Tuning a nanobody against a Kocuria Ltp-like protein

The target is a putative host cell surface-exposed lipoprotein from Kocuria with an Ltp-like HTH region, possibly just one domain of it.

Target sequence: MVANGANSNHDSNSGGNSQSSSSDGSGKSDDTPADYKAALKKGQSYAQTMNMSKQGIYNQLTSSVEQFTPEAAQYAIDHIDANWNENALKKAKDYQSQQNMSPEAVRTQLTSEIEGFTPEEADYAIQHLNG

Starting nanobody: QVQLQESGGGLVQAGGSLRLSCVASGRTLSKDQRVWFRQAPGKERKFVAAIVLGFTNYAESVKGRFTISRDNAKNTVHLQMNSLKPEDTAVYYCHSRDFRFLLEYWGKGTQVTVSS

Predicted complex (target, then binder):
């Protein structure tokens, strides 16, 4: 088992072979469990192609459809390379233009449990809407 | 309005096979998450298989026996069910999720009954 702490839902195929080295010659060594890497790869795709929020991606990764552990999903959202404010803005533009929503309705939708953007990300999106 | 319609259910003996289909209308669902769920009598609805952007996932209880596939030209997803067991008896539901607006759609279900 490579991961710290107990996790009854965690796949332990990454066992105790957790040789993590920060020394010079092995600086590129990667002890990250395979399921963590898979979660990150899928999460990155969701962020880039679907403009999802950090919380929305976590919820998708831990859903019955994806079945990642909370730990793998947390790792993914902590390592995704994305501009979350920009994702909120892209979603806001879609809601405004395709669903004919007012800016305030868009703000409410962005911060809903379904979309999961933070109030700060929604504020950024509303401030940058064209109109 | 997106509508989903399942077909291909029926009665089959244990060890047999069935192929379910779920055809969609209203718009192209090629980028949607497409999922099969099932619900046995008196039980909660449970995940069976999913396909999203070319990734597939399966419930542990069906791995190696069931295969999900997508035919985008026909706006259809399939579930090939082999080596069927009485425990697979359920109503099978097709489900789709639109990531752009996070809308969800459900079919009405198709009965699969596996006799021993």
């Amino acid at each position: 088992m490579v991961a710290n702490g107990a996790n009854s839902n965690h796949d332990s195929n990454s066992g105790g072979n957790s040789q993590s080295s920060s020394s010079d010659g092995s600086g590129k060594s990667d002890d990250t469990p395979a399921d963590y890497k898979a979660a990150l790869k899928k999460g990155q795709s969701y962020a880039q192609t679907m403009n999802m929020s950090k919380q929305g991606i976590y919820n998708q990764l831990t859903s019955s459809v994806e079945q990642f552990t909370p730990e793998a999903a947390q790792y993914a959202i902590d390592h995704i390379d994305a501009n979350w404010n920009e994702n909120a803005l892209k979603k806001a533009k879609d809601y405004q233009s395709q669903q004919n929503m007012s800016p305030e309705a868009v703000r409410t939708q962005l911060t809903s449990e379904i979309e999961g953007f933070t109030p700060e990300e929604a504020d950024y999106a509303i401030q940058h809407l064209n109109g | 309005q997106v509508q989903l319609q399942e077909s291909g259910g029926g009665l089959v003996q244990a060890g047999g096979s069935l192929r379910l289909s779920c055809v969609a209308s209203g718009r192209t669902l090629s980028k949607d998450q497409r999922v099969w769920f099932r619900q046995a009598p008196g039980k909660e609805r449970k995940f069976v298989a999913a396909i999203v952007l070319g990734f597939t996932n399966y419930a542990e209880s069906v791995k190696g026996r069931f295969t999900i596939s997508r035919d985008n030209a026909k706006n259809t997803v399939h579930l090939q069910m082999n080596s069927l067991k009485p425990e697979d008896t359920a109503v099978y539901y097709c489900h789709s999720r639109d990531f752009r607006f996070l809308l969800e759609y459900w079919g009405k279900g198709t009965q699969v009954t596996v006799s021993s």

The site spans two groups of target residues. One includes helical K42, Y46, M50 and Q60 with loop residues M52, V65 and E66. The other includes helical K91, D94, Y95, Q98 and Q99 with loop residues I114 and E115. The nanobody's CDR1, CDR2 and framework F47 meet the first group, while CDR3 reaches both.

All structures here are computed, so read every binding effect as a prediction, not a measurement. Numbering is sequential along each chain, not an antibody scheme. Every swap is in the nanobody, and the baseline is the best design so far.

1. Q33V in CDR1 and R97L in CDR3 replace two residues that hydrogen-bond to target Q60, with Q33 also resting against target V65. The calculation strongly disfavors the pair. No reliable pose emerges, so the new contacts are unknown. Neither hydrophobic side chain can hydrogen-bond to Q60, a plausible cause, but their effects cannot be separated.

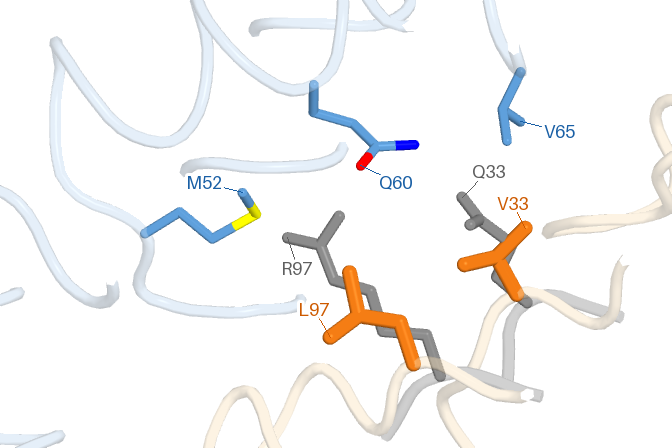
Q33V and R97L near target M52, Q60 and V65, with old side chains gray, new ones orange and target residues blue. Each close-up shows one of several predicted models, with close polar atoms joined by dashes; the discussion ignores those that don't recur across predictions.

2. R97E reverses the charge of the CDR3 partner of target Q60. This design is predicted to bind worse. E97 finds no lasting contact, and three others disappear: binder Q33 with target V65, F99 with target Y46, and the R100 backbone with target K91. Position 97 may therefore help seat its neighbors.

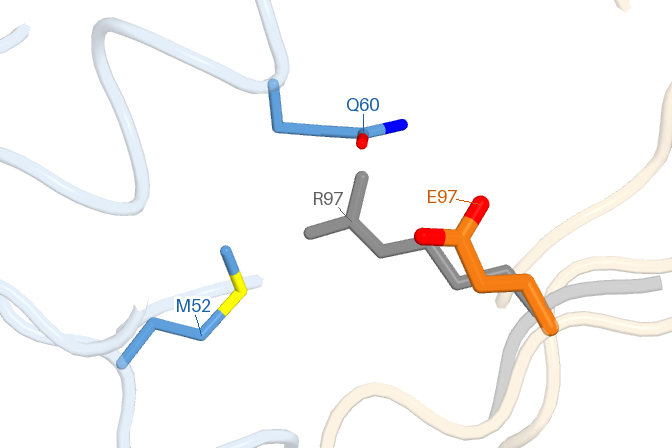
R97E beside target M52 and Q60.

3. L53N changes a CDR2 leucine lying against target M50, while F101Y adds a hydroxyl to the CDR3 ring touching target D94, Y95, Q98 and Q99. The combination is disfavored by the calculation. N53 keeps M50 and gains hydrogen bonds to target S45 and T49, but Y101 retains only Q98, and binder R100 loses its backbone bond to target K91. The CDR3 losses may outweigh the new bonds, though either swap could be responsible.

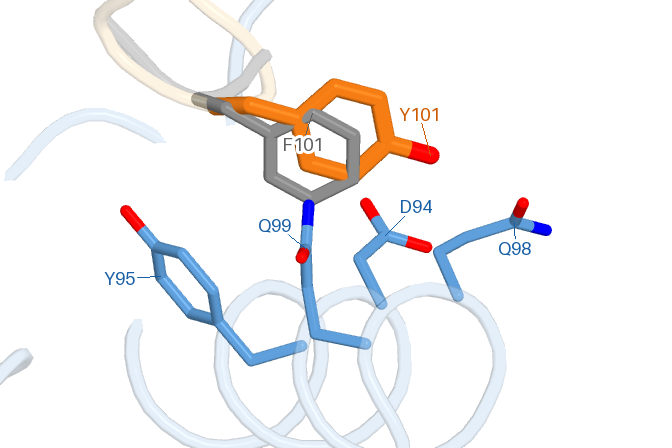
F101Y with target D94, Y95, Q98 and Q99.

4. V35I enlarges a CDR1 residue touching target V65, and V52G removes a CDR2 side chain that grazes target Y46 and E66. Predicted binding is far worse. There is no trustworthy pose to inspect, so crowding by isoleucine and loosening of the loop by glycine are only guesses.

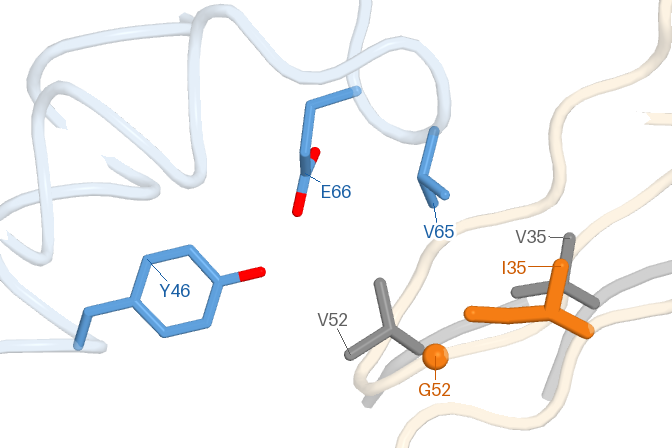
V35I and V52G near target Y46, V65 and E66.

5. R97S puts a short polar residue in place of the arginine bonded to target Q60. The calculation heavily disfavors it. The model cannot place the nanobody with confidence, and serine may simply be too short to reach Q60.

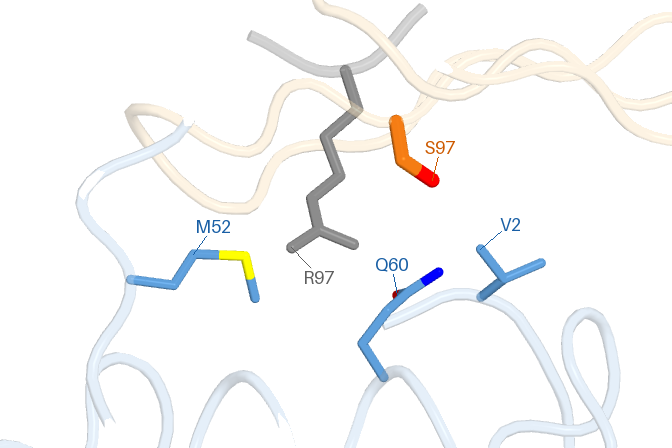
R97S with target residues including M52 and Q60.

6. N57V replaces the CDR2 asparagine that hydrogen-bonds to the target's V65 backbone and to E66. The design is predicted to bind worse than the baseline. V57 only brushes target K42, V65 and E66, probably giving too little in return for the lost bonds.

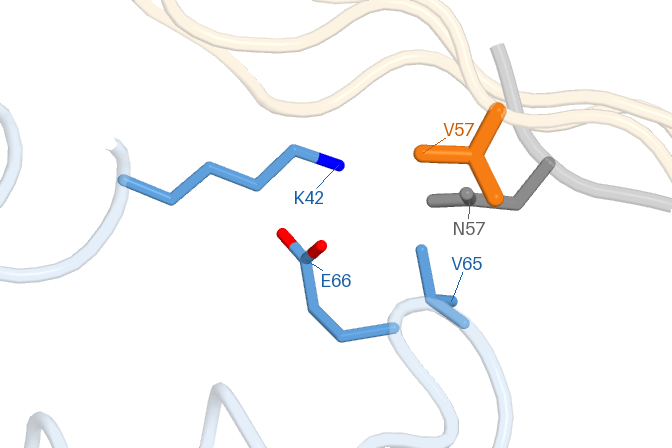
N57V near target K42, V65 and E66.

7. F55Y alters a CDR2 ring resting on target K42. F99L accompanies it, replacing a CDR3 residue that contacts target Y46, M50, M52 and Q60 and bonds through its backbone to K91. Together they are disfavored by the calculation. Y55 keeps K42 and adds hydrogen bonds to target Y46 and E66, while L99 holds only Y46 and M50. Losing the broad F99 ring is the likelier cost, although neither swap is tested alone.

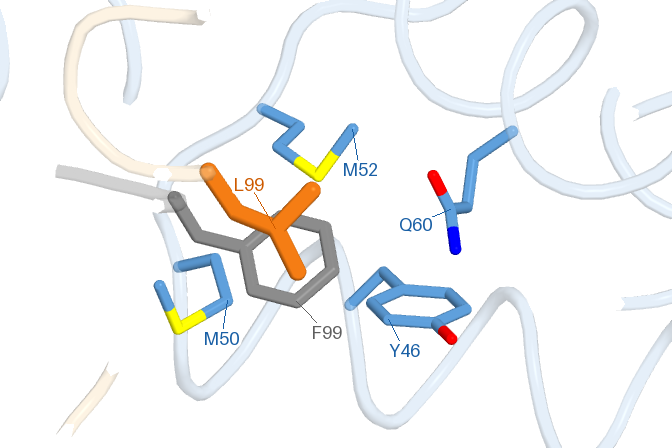
F99L with target Y46, M50, M52 and Q60.

8. V52M lengthens the CDR2 valine that lightly touches target Y46 and E66. The prediction is worse binding. The methionine settles against target Y46 and M50, and binder L53 and F55 pick up target T49 and S45, respectively. However, binder N57 loses its bond to target V65, F99 leaves target Y46, and R100 loses target K91. The extra bulk seems to buy local packing at the expense of existing contacts.

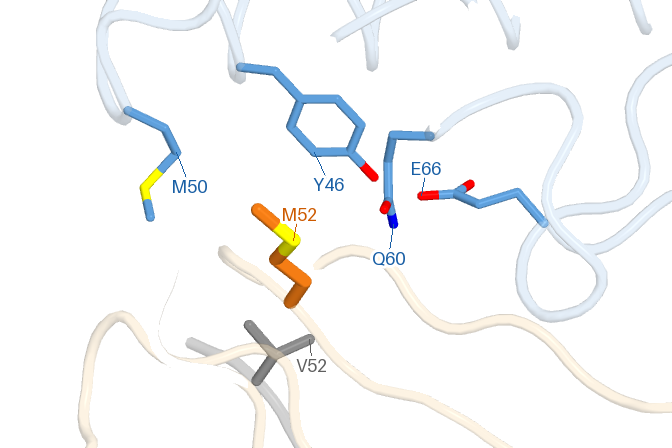
V52M among target Y46, M50, Q60 and E66.

9. Q33E puts a charge on the CDR1 residue that bonds to target Q60 and leans on V65. Predicted binding is about the same, and the starting design remains the baseline. E33 keeps both contacts, probably because glutamate has a similar shape and can still accept a hydrogen bond.

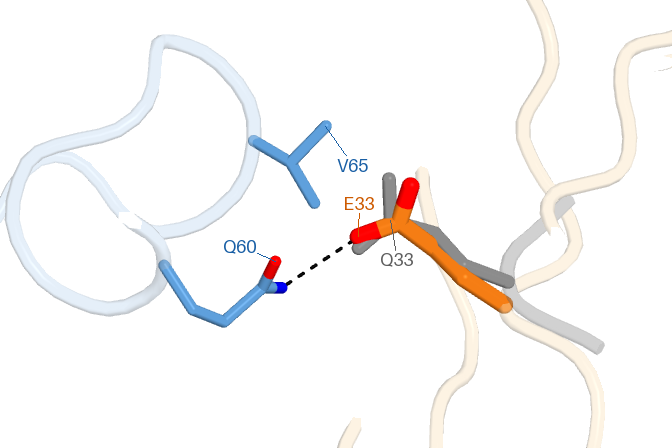
Q33E beside target Q60 and V65.

10. R97K exchanges the arginine bonded to target Q60 for another long, positive residue. The calculation favors this swap, and it enters the baseline. K97 also hydrogen-bonds to Q60, so the contacts do not explain the gain. The slimmer lysine may fit more easily.

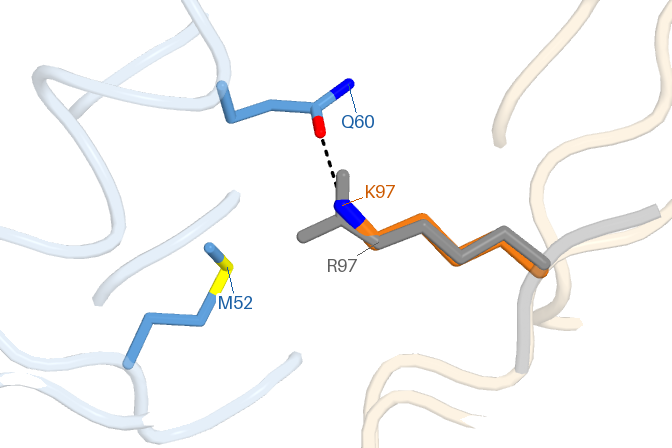
R97K beside target M52 and Q60.

11. G54D changes a CDR2 glycine with no persistent target contact, and L102F enlarges a CDR3 leucine lying against target I114 and E115. This design is predicted to bind better, and both swaps join K97 in the baseline. D54 makes no steady contact either, whereas F102 keeps both partners and also reaches target M52. The wider packing is an attractive explanation, but a contribution from D54 cannot be excluded.

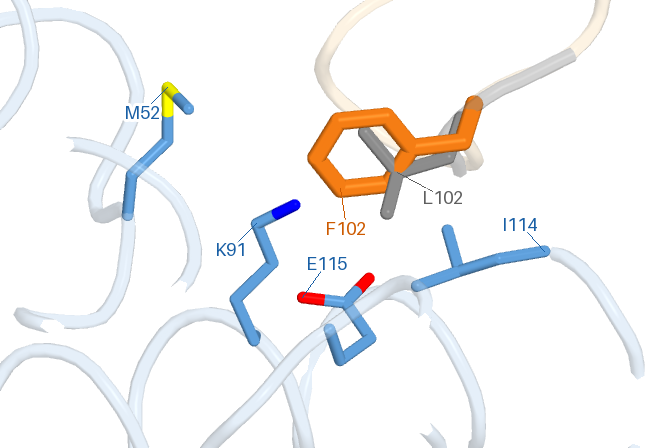
L102F with target M52, K91, I114 and E115.

12. F101L replaces the CDR3 ring lying along target D94, Y95, Q98 and Q99. It is disfavored by the calculation. L101 touches the same residues and adds a backbone hydrogen bond to Y95, yet the pose moves and binder R100 loses a hydrogen bond it makes to target Q98 in the baseline. The flat ring may help set the loop's angle against this helix.

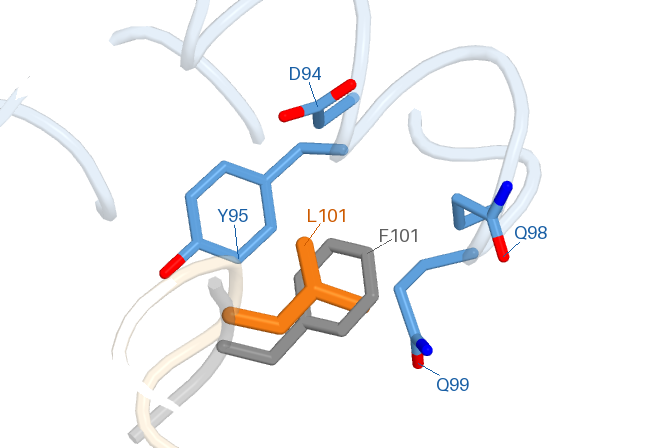
F101L with target D94, Y95, Q98 and Q99.

13. N57L puts a similarly sized hydrophobe in place of the asparagine, which in the current baseline bonds to the target's V65 backbone. The design is predicted to bind much worse. L57 nestles against target V65 and E66, while binder L53 gains target Y46 and F55 loses target S45. Leucine may cover a polar backbone group without offering it a partner.

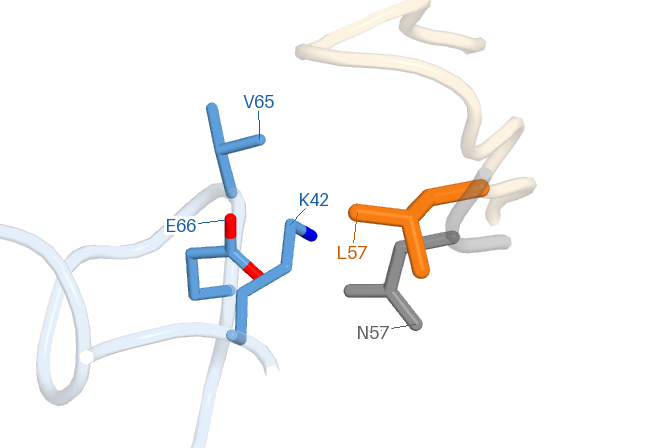
N57L near target K42, V65 and E66.

14. F102R brings a positive charge to the CDR3 position touching target M52, I114 and E115. The calculation disfavors it by a wide margin. R102 still meets I114 and E115, but loses M52 and shows no salt bridge to E115. This spot apparently prefers a hydrophobic side chain despite the nearby acid.

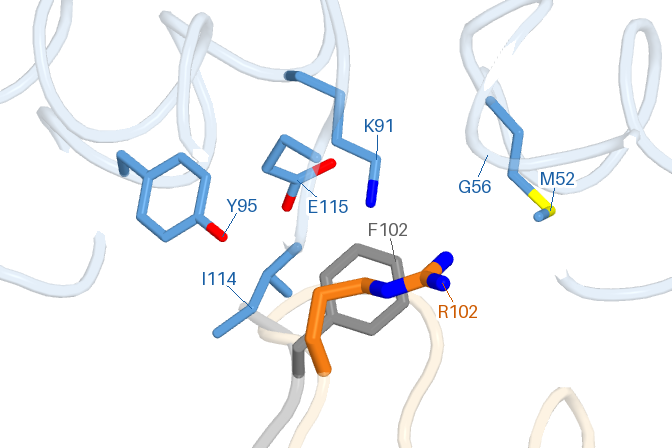
F102R with target residues including M52, I114 and E115.

15. N57Q extends by one methylene the amide side chain bonded to the target's V65 backbone. Binding is predicted to be worse. Q57 bonds to the backbone of target E66 instead, the nanobody shifts, and its R100 loses the bond to target Q98. Reach appears to matter here as well as polarity.

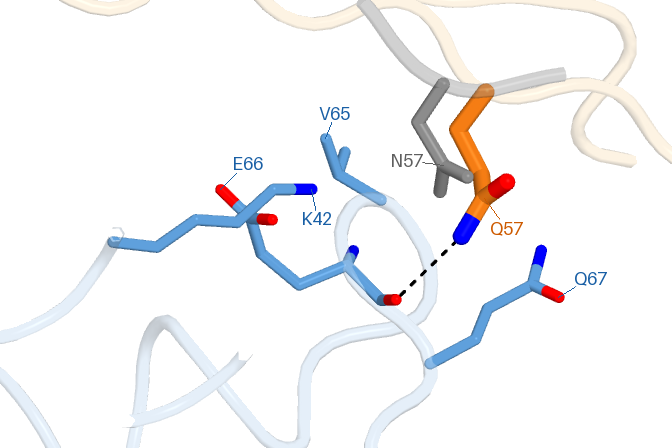
N57Q near target K42, V65, E66 and Q67.

The best design carries G54D, R97K and L102F. It is predicted to bind far better than the start, with a confidently modeled interface.

Final sequence: QVQLQESGGGLVQAGGSLRLSCVASGRTLSKDQRVWFRQAPGKERKFVAAIVLDFTNYAESVKGRFTISRDNAKNTVHLQMNSLKPEDTAVYYCHSKDFRFFLEYWGKGTQVTVSS

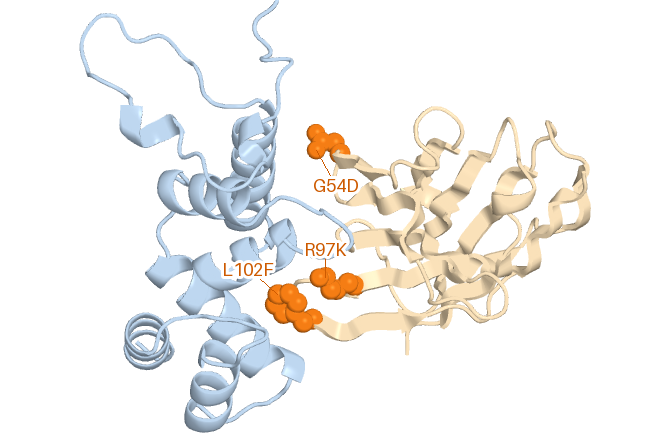
The final complex, with the target pale blue, the nanobody pale orange and the side chains changed by G54D, R97K and L102F as orange spheres.

For this target, the predictions favor an aromatic CDR3: F99 against target Y46, M50, M52 and Q60, F101 along the helix carrying target Y95, and F102 across target M52, I114 and E115. Among these rings, binder R100 hydrogen-bonds to target K91 and Q98 and forms a salt bridge with D94.

They also favor polar side chains of suitable length: lysine at binder position 97 and glutamine or glutamate at 33 for target Q60, and asparagine at 57 for the target's V65 backbone. Avoid short or acidic residues at 97, hydrophobic or longer ones at 57, methionine at 52, leucine at 101 and arginine at 102. Be wary of added CDR2 contacts that come with lost CDR3 contacts, since every design making that trade is predicted to bind worse.